Student: The target is a radical SAM domain protein.

Target sequence: MDQLNLFSEEEVKREKLGKTAIEYKAASSILTPASGFMADYDYTLNPYSGCSFGCTYCYAAFFSRNKEKMDGWGDWLTVKENALSLLKKKRKRPLIDKTIYLSSVTDPYQPVEKELELTRSILKELLDFHKVRLVIQTRSALVTRDIDLLQKYETLQVNMTVTTDSEKVRKVFEPFCTGNKQRIKAITEMHNAGIQSCITMTPLLPIENPVQFADDLLATGIKRFIIQPFHKDKGKFVRGTRNEALKILNEFNWSDEEYNRVLSVMREKIPNLGIGKTGFAPI

Starting minibinder: SRLTDDEQRLAEQILEVFQEINREDGTVQEILRGLRDLRDREGDFFDDFIRKYFGVDFDDIERRFPNNLDGLLEYFAENFQFLFMQ

Predicted complex (target, then binder):
């Protein structure tokens, strides 16, 4: 029987999950006013700091509290233990007609969420006491656990990150994530449950078979797709991953030209393909 | 569109402010001071960059996060993640 209150007096606080160290700290805020790229949103909401998925391309790593955490991206996360309490304080002035992006610098469904259900408790709080439009960004199949709550939102979309059709590429760039086929299966389940769904190829990594990849995406029945490039000459990599990442990019001859070739295949088969910044516009 | 070489250099200099100060257990005010020092060196180019890519004036950023290091870190990470995806 799961509790909605993560801070029960039972004192069950996991400090490690697999290789990932787990810290619990009070945050100063849970909602960050959005601007710039996210200007069409009112707030971003991040239940965690850090991310056990450890994706090599994640710029959030480079804004870690210190170099040790930056270099150890994937090996730590911090739970914002007062997140629900901070949201409960907003009941006096509920969030009305606000659009929220969940999450911008972490994954709200990373493995620790299975036990903590922090994201689930936030979803229930927002559903019960506020009136928001919600866009959820994740690369985790765990999001399907919460279909029962998500179906109750009047205005909601789930974005599933799917970066490649290649397990070889995925293992280098997203070593601790589930396979992209599993992600496609999960977002298809969301779609079939009546939840507005989007597949985000953000970034698009090397593709083994663009035609088959596009066909597999279309077979889901999902109508919303967003694609963005990965620029190997401008990119930053989590410490120690640059050489492996460049090696596999070179193996695929991945360049701006090859990206554009794959993009052309994708656009021909997917008529409403969103590209770049405008692809993240809220519902 | 892709960042220009000068924009890329400035973005990397901003990252260095965060990384240098955080190595030394930095505070919000130390990071903001480092960013102001960078602003003083780069002049209007820094202000134009922040306005172009963050959609606000730098002074507005300073007012948003006076004692909220995690908020400041998340705010910059959000804007930087999408900056390089064009």
């Amino acid at each position: 029987m799961d509790q909605l209150n993560l801070f029960s007096e039972e004192e069950v606080k996991r400090e490690k999950l697999g290789k990932t160290a787990i810290e619990y700290k009070a945050a100063s805020s849970i909602l960050t006013p959005a601007s710039g790229f996210m200007a069409d949103y009112d707030y971003t909401l991040n239940p965690y700091s850090g991310c056990s998925f450890g994706c090599t391309y994640c710029y959030a790593a480079f804004f870690s509290r210190n170099k040790e955490k930056m270099d150890g991206w994937g090996d730590w996360l911090t739970v914002k233990e007062n997140a629900l309490s901070l949201l409960k304080k907003k009941r006096k002035r509920p969030l009305i007609d606000k659009t929220i992006y969940l999450s911008s610098v972490t994954d709200p469904y990373q493995p620790v969420e299975k036990e903590l259900e922090l994201t689930r408790s936030i979803l229930k709080e927002l559903l019960d006491f506020h009136k928001v439009r919600l866009v959820i960004q994740t690369r985790s199949a765990l999001v399907t656990r919460d279909i029962d709550l998500l179906q109750k939102y009047e205005t909601l979309q789930v974005n599933m990150t799917v970066t490649t059709d290649s397990e070889k590429v995925r293992k280098v760039f997203e070593p601790f994530c589930t396979g992209n086929k599993q992600r496609i299966k999960a977002i298809t389940e969301m779609h079939n449950a009546g939840i507005q769904s989007c597949i985000t190829m953000t970034p698009l990594l090397p593709i083994e078979n663009p035609v088959q990849f596009a066909d597999d995406l279309l077979a889901t029945g999902i109508k919303r797709f967003i694609i963005q490039p990965f620029h190997k000459d401008k990119g930053k990599f989590v410490r120690g991953t640059r050489n492996e990442a460049l090696k596999i990019l070179n193996e695929f001859n991945w360049s701006d030209e090859e990206y554009n070739r794959v993009l052309s295949v994708m656009r021909e088969k997917i008529p409403n393909l969103g590209i770049g910044k405008t692809g993240f516009a809220p519902i | 569109s892709r960042l220009t070489d000068d924009e890329q250099r400035l973005a990397e200099q901003i990252l260095e402010v965060f990384q240098e100060i955080n190595r030394e257990d930095g505070t919000v005010q130390e990071i903001l001071r480092g960013l102001r020092d960078l602003r003083d060196r780069e002049g209007d180019f820094f202000d134009d960059f922040i306005r172009k890519y963050f959609g606000v004036d730098f002074d507005d950023i300073e007012r948003r996060f006076p004692n909220n290091l995690d908020g400041l870190l998340e705010y910059f990470a959000e804007n930087f993640q999408f900056l390089f995806m064009q």

Tutor: All structures and binding effects here are computed rather than measured, so they may be mistaken.

Student: What happens with Ala77 to Leu and Phe80 to Glu in the binder?

Tutor: Both original residues rest against target Phe63, and Ala77 also meets target Ala60. Predicted affinity falls sharply. Leu77 adds contact with target Tyr59 and Val105, and Glu80 hydrogen-bonds to that tyrosine, but binder Leu73 loses target Phe63. Crowding or a charge among aromatic rings could be responsible.

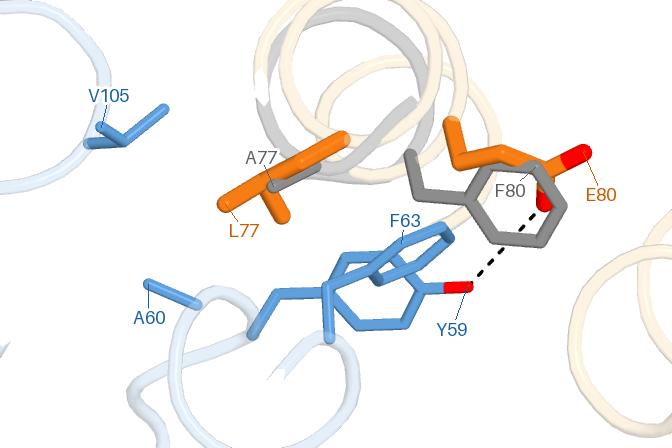
Ala77 to Leu and Phe80 to Glu near target Tyr59 and Phe63, with old side chains gray, new ones orange and target residues blue. Throughout, dashed lines are the polar contacts of just the one model drawn; the text counts only contacts that most of the models share.

Student: And Gln19 to Asn?

Tutor: Gln19 lies against target Met70. The modelled interaction stays about the same. The shorter Asn only grazes target Phe62 and Met70, suggesting that the glutamine contributes little.

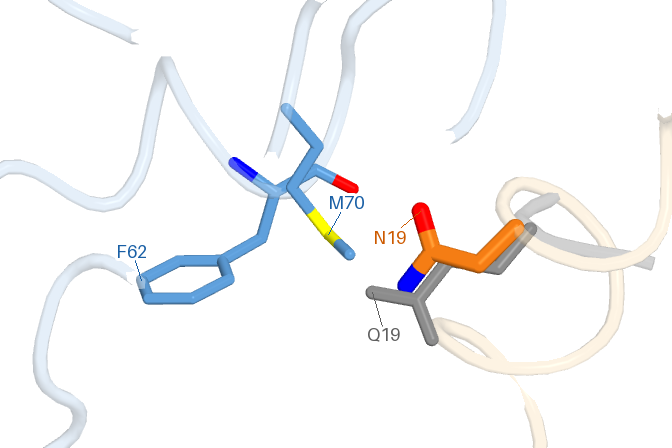
Gln19 to Asn beside target Phe62 and Met70.

Student: What about Glu74 to Ala with Phe76 to Tyr?

Tutor: Glu74 hydrogen-bonds to target Asn46, forms a salt bridge with target Lys80 and touches target Val105, while Phe76 meets target Phe63. Predicted affinity hardly moves. Ala74 keeps only the valine contact, and Tyr76 still meets the phenylalanine. Perhaps the glutamate's bonds barely repay the cost of shedding water.

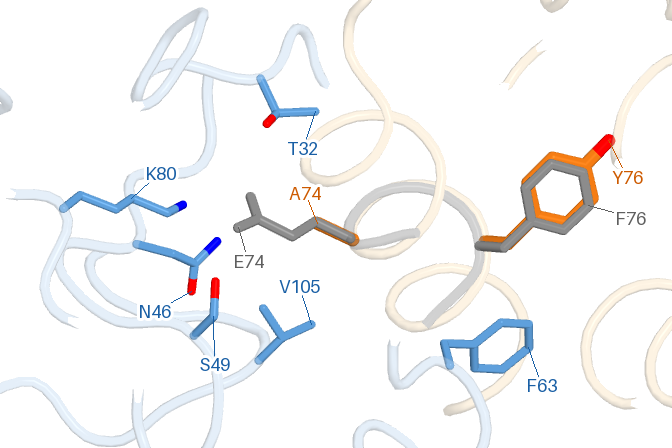
Glu74 to Ala and Phe76 to Tyr with target Asn46, Phe63, Lys80 and Val105.

Student: How does Gln19 to Leu fare at that contact with target Met70?

Tutor: The prediction is level with the baseline. Leu touches the same methionine, so hydrophobicity alone seems insufficient here.

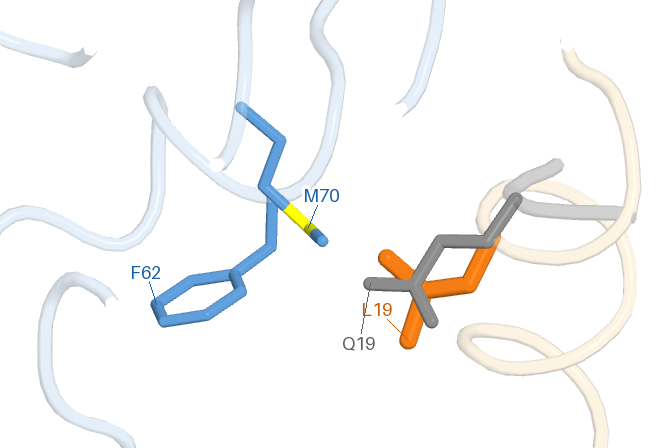
Gln19 to Leu near target Phe62 and Met70.

Student: What does Gln8 to Arg do?

Tutor: Gln8 leans on target Lys234. Modelled binding is essentially unchanged. Arg8 forms a salt bridge with target Asp233, and other binder residues reach target Phe237, but these additions bring no evident benefit.

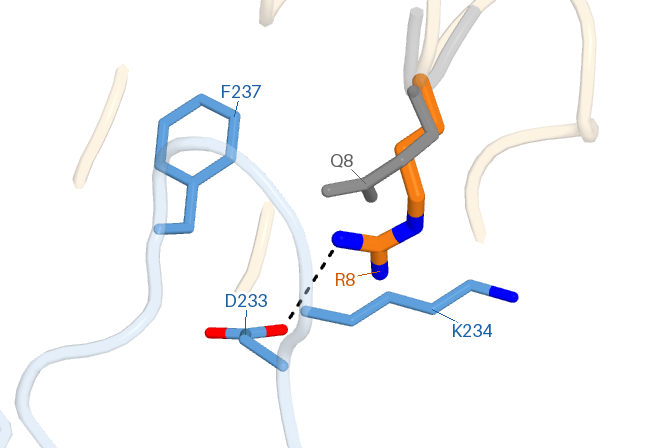
Gln8 to Arg with target Asp233, Lys234 and Phe237.

Student: And Asp5 to Tyr together with Gln19 to Val?

Tutor: Asp5 pairs with the charge of target Lys234, and Gln19 touches target Met70. Predicted affinity holds steady. Tyr5 finds no lasting partner, while Val19 meets target Phe62 and Met70. The salt bridge may be dispensable, or the effects may cancel.

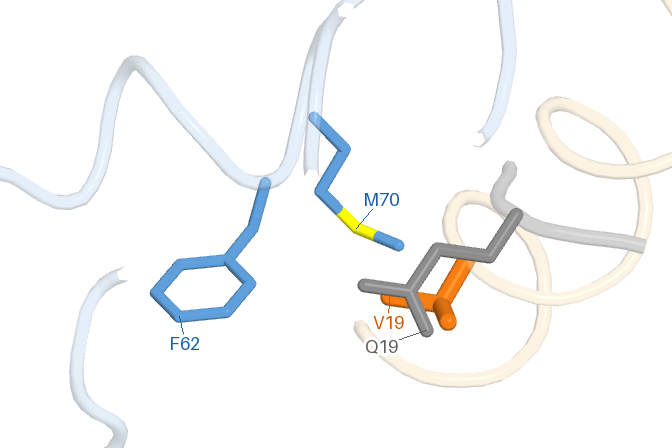
Gln19 to Val beside target Phe62 and Met70.

Student: What if Gln8 to Arg comes with Val28 to Ile?

Tutor: Gln8 touches target Lys234, whereas Val28, in helix 2, has no stable target contact. This candidate is predicted to bind much like the starting design, which remains the baseline. Arg8 again pairs with target Asp233, and Ile28 does not engage the target.

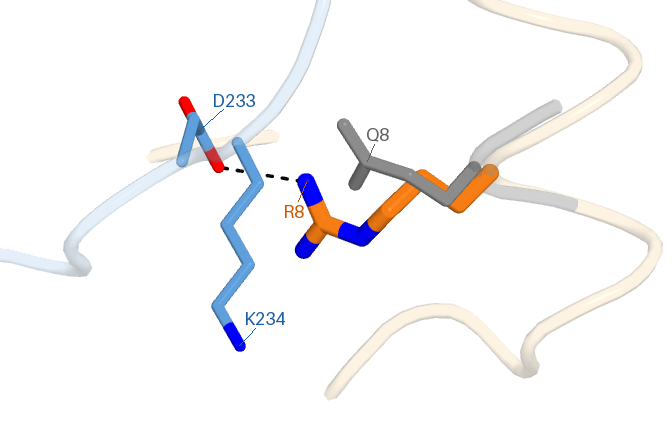
Gln8 to Arg near target Asp233 and Lys234.

Student: What comes of Asn22 to Leu?

Tutor: Asn22, in helix 1, only brushes target Asn66. The modelled interaction gets stronger, and this candidate becomes the baseline. Leu22 settles against target Phe63, Arg65 and Met70, while neighbouring binder Arg23 gains a salt bridge to target Asp71. Leucine probably fills a largely nonpolar patch that the small amide leaves unused.

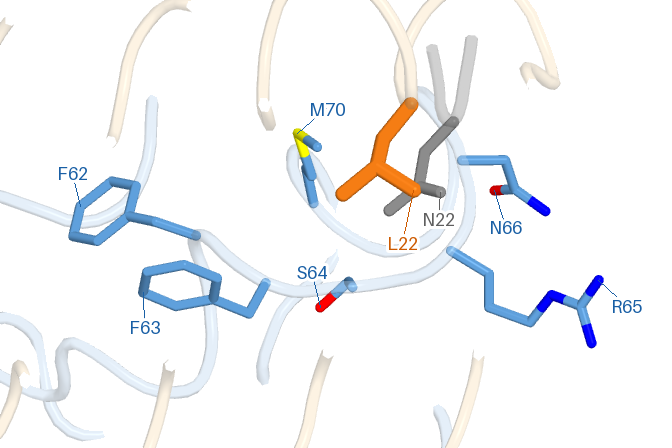
Asn22 to Leu among target Phe63, Arg65, Asn66 and Met70.

Student: How about Gln19 to Trp and Phe54 to Gln?

Tutor: Gln19 now touches target Phe62 and Met70, and the backbone of Phe54 hydrogen-bonds to that of target Gly36. The modelled interaction gets much weaker, so neither replacement stays. Those contacts survive, but binder Leu22 loses target Phe63 and binder Arg23 loses its salt bridge. The bulky Trp may displace helix 1, or removing Phe54 may loosen the binder's own packing.

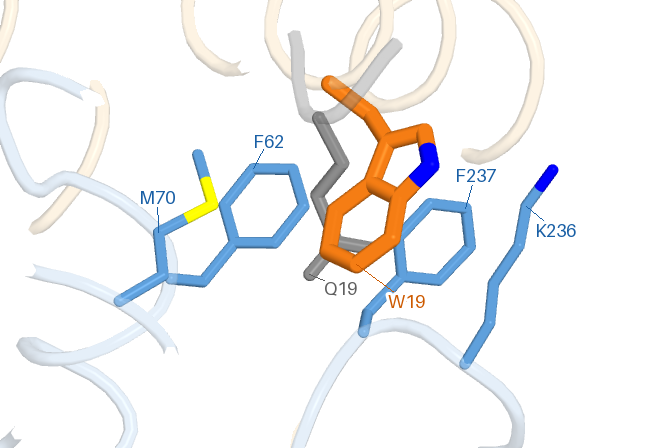
Gln19 to Trp with target Phe62, Met70, Lys236 and Phe237.

Student: And Tyr75 to His with Ala77 to Ser?

Tutor: Tyr75 hydrogen-bonds to target Ser35, and Ala77 sits against target Ala60 and Phe63. There is little change in predicted affinity, and the baseline stands. His75 scarcely reaches target Ser35, while Ser77 retains target Phe63. Serine's small size may be why it is tolerated.

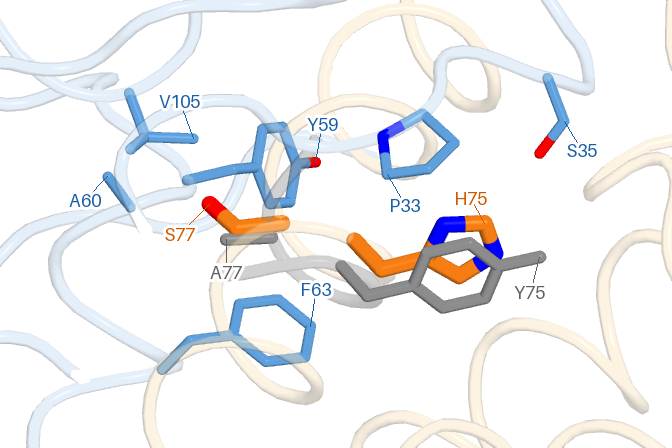
Tyr75 to His and Ala77 to Ser near target Ser35, Ala60 and Phe63.

Student: What follows from Glu78 to Gln and Met85 to Phe?

Tutor: Glu78, in helix 5, hydrogen-bonds to target Thr44 and Ser104, and Met85, in the tail, touches target Thr202 and Gln228. Predicted affinity rises, and both replacements enter the baseline. Gln78 keeps those bonds and adds one to the backbone of target Pro33. Phe85 nestles among target Tyr59, Pro203, Gln228 and Phe230. An amide can donate hydrogen bonds that a carboxylate cannot, and a ring suits aromatic neighbours, so either could explain the gain.

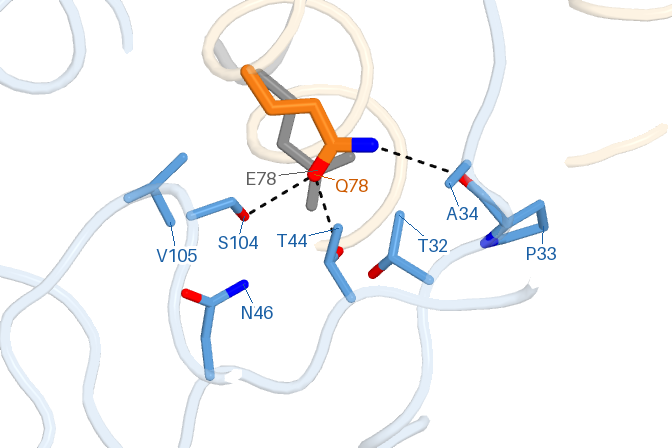
Glu78 to Gln with target Pro33, Thr44 and Ser104.

Student: What about Val56 to Arg?

Tutor: Val56 sits in a loop without a steady target partner. The modelled interaction is about as strong as before, so Val stays. Arg56 merely skims target Pro33 and Ser35, neither of which offers an opposite charge.

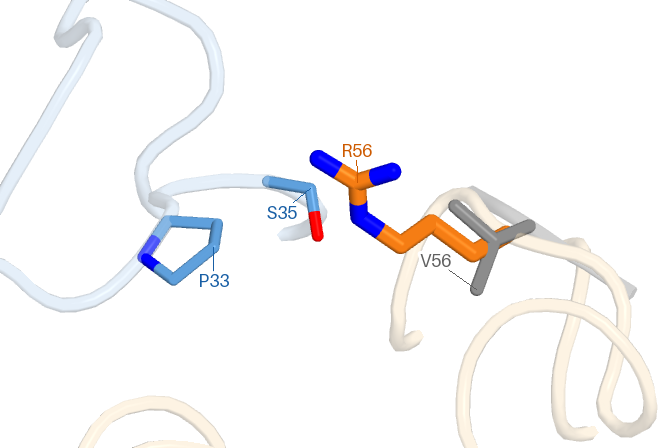
Val56 to Arg beside target Pro33 and Ser35.

Student: How do Asp70 to Tyr and Tyr75 to His fare?

Tutor: Binder Asp70 forms a salt bridge with target Arg65, and Tyr75 bonds to target Ser35. Predicted affinity falls, and the baseline is kept. Tyr70 instead meets target Ala27, Ser49 and Lys80, while His75 makes only glancing contacts. Since His75 is tolerated in an earlier candidate, losing Asp70 is the likelier cause, though it is not isolated.

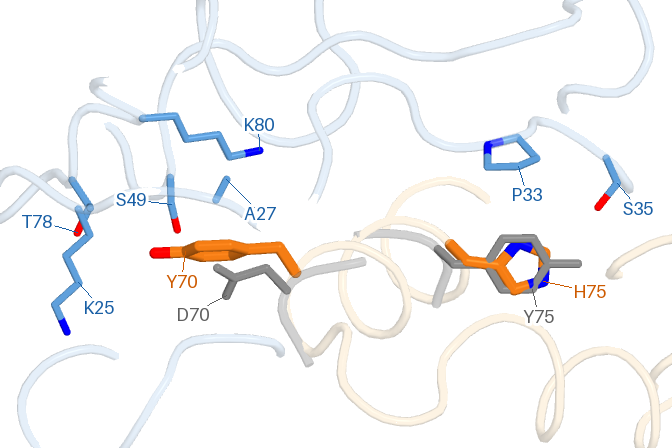
Asp70 to Tyr and Tyr75 to His with target Ala27, Ser35, Ser49 and Lys80.

Student: And Gln19 to Met with Phe80 to Tyr?

Tutor: Gln19 contacts target Phe62 and Met70, and binder Phe80 contacts target Phe63. The modelled interaction gets stronger, and both replacements are carried forward. Each keeps those partners, with Met19 also reaching target Lys236 and Tyr80 reaching target Tyr59. Binder Glu16 gains a salt bridge to that lysine. A flexible nonpolar chain and a retained ring may extend the packing, but their shares cannot be separated.

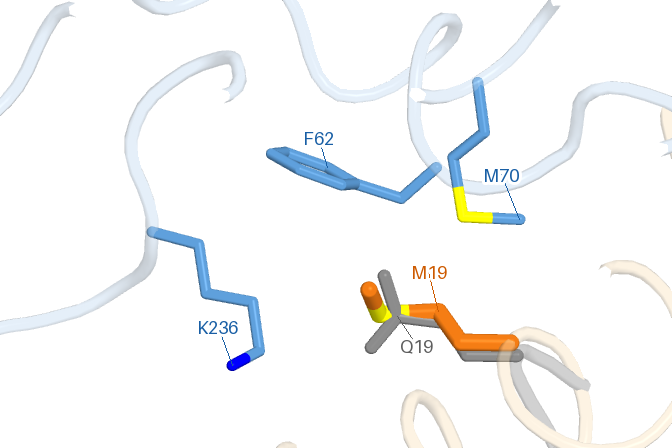
Gln19 to Met near target Phe62, Met70 and Lys236.

Student: Which design is best overall?

Tutor: That candidate, which combines Gln19 to Met, Asn22 to Leu, Glu78 to Gln, Phe80 to Tyr and Met85 to Phe. Its predicted affinity is far above the starting design's, and its interface is modelled with confidence.

Final sequence: SRLTDDEQRLAEQILEVFMEILREDGTVQEILRGLRDLRDREGDFFDDFIRKYFGVDFDDIERRFPNNLDGLLEYFAQNYQFLFFQ

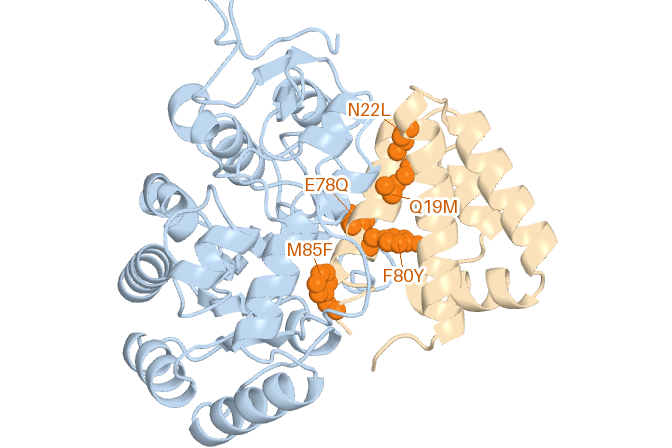
The final complex, with the target pale blue, the binder pale orange and the replaced side chains as orange spheres.

Student: So what does this target want from a binder?

Tutor: The predictions favor nonpolar coverage of target Tyr59, Phe62, Phe63 and Met70. Binder Leu15, Phe18, Met19 and Leu22 supply it from helix 1, and Leu73, Phe76, Ala77 and Tyr80 from helix 5. Leu22 has the clearest support, because it helps as a lone replacement. Further along the binder, aromatic Phe82 covers target Phe37, Met38 and Phe280, and Phe85 reaches target Phe230.

Among polar contacts, they favor binder Asp70 opposite target Arg65, and a hydrogen-bonding residue such as Gln78 opposite target Thr44 and Ser104. Adding arginine at binder position 8 or 56 brings no predicted gain.

The cautions are less certain, since each comes from paired replacements. In the binder, the predictions favor keeping position 77 small, position 80 aromatic and uncharged, and Phe54 in place, while avoiding tryptophan at 19 and the loss of the acid at 70.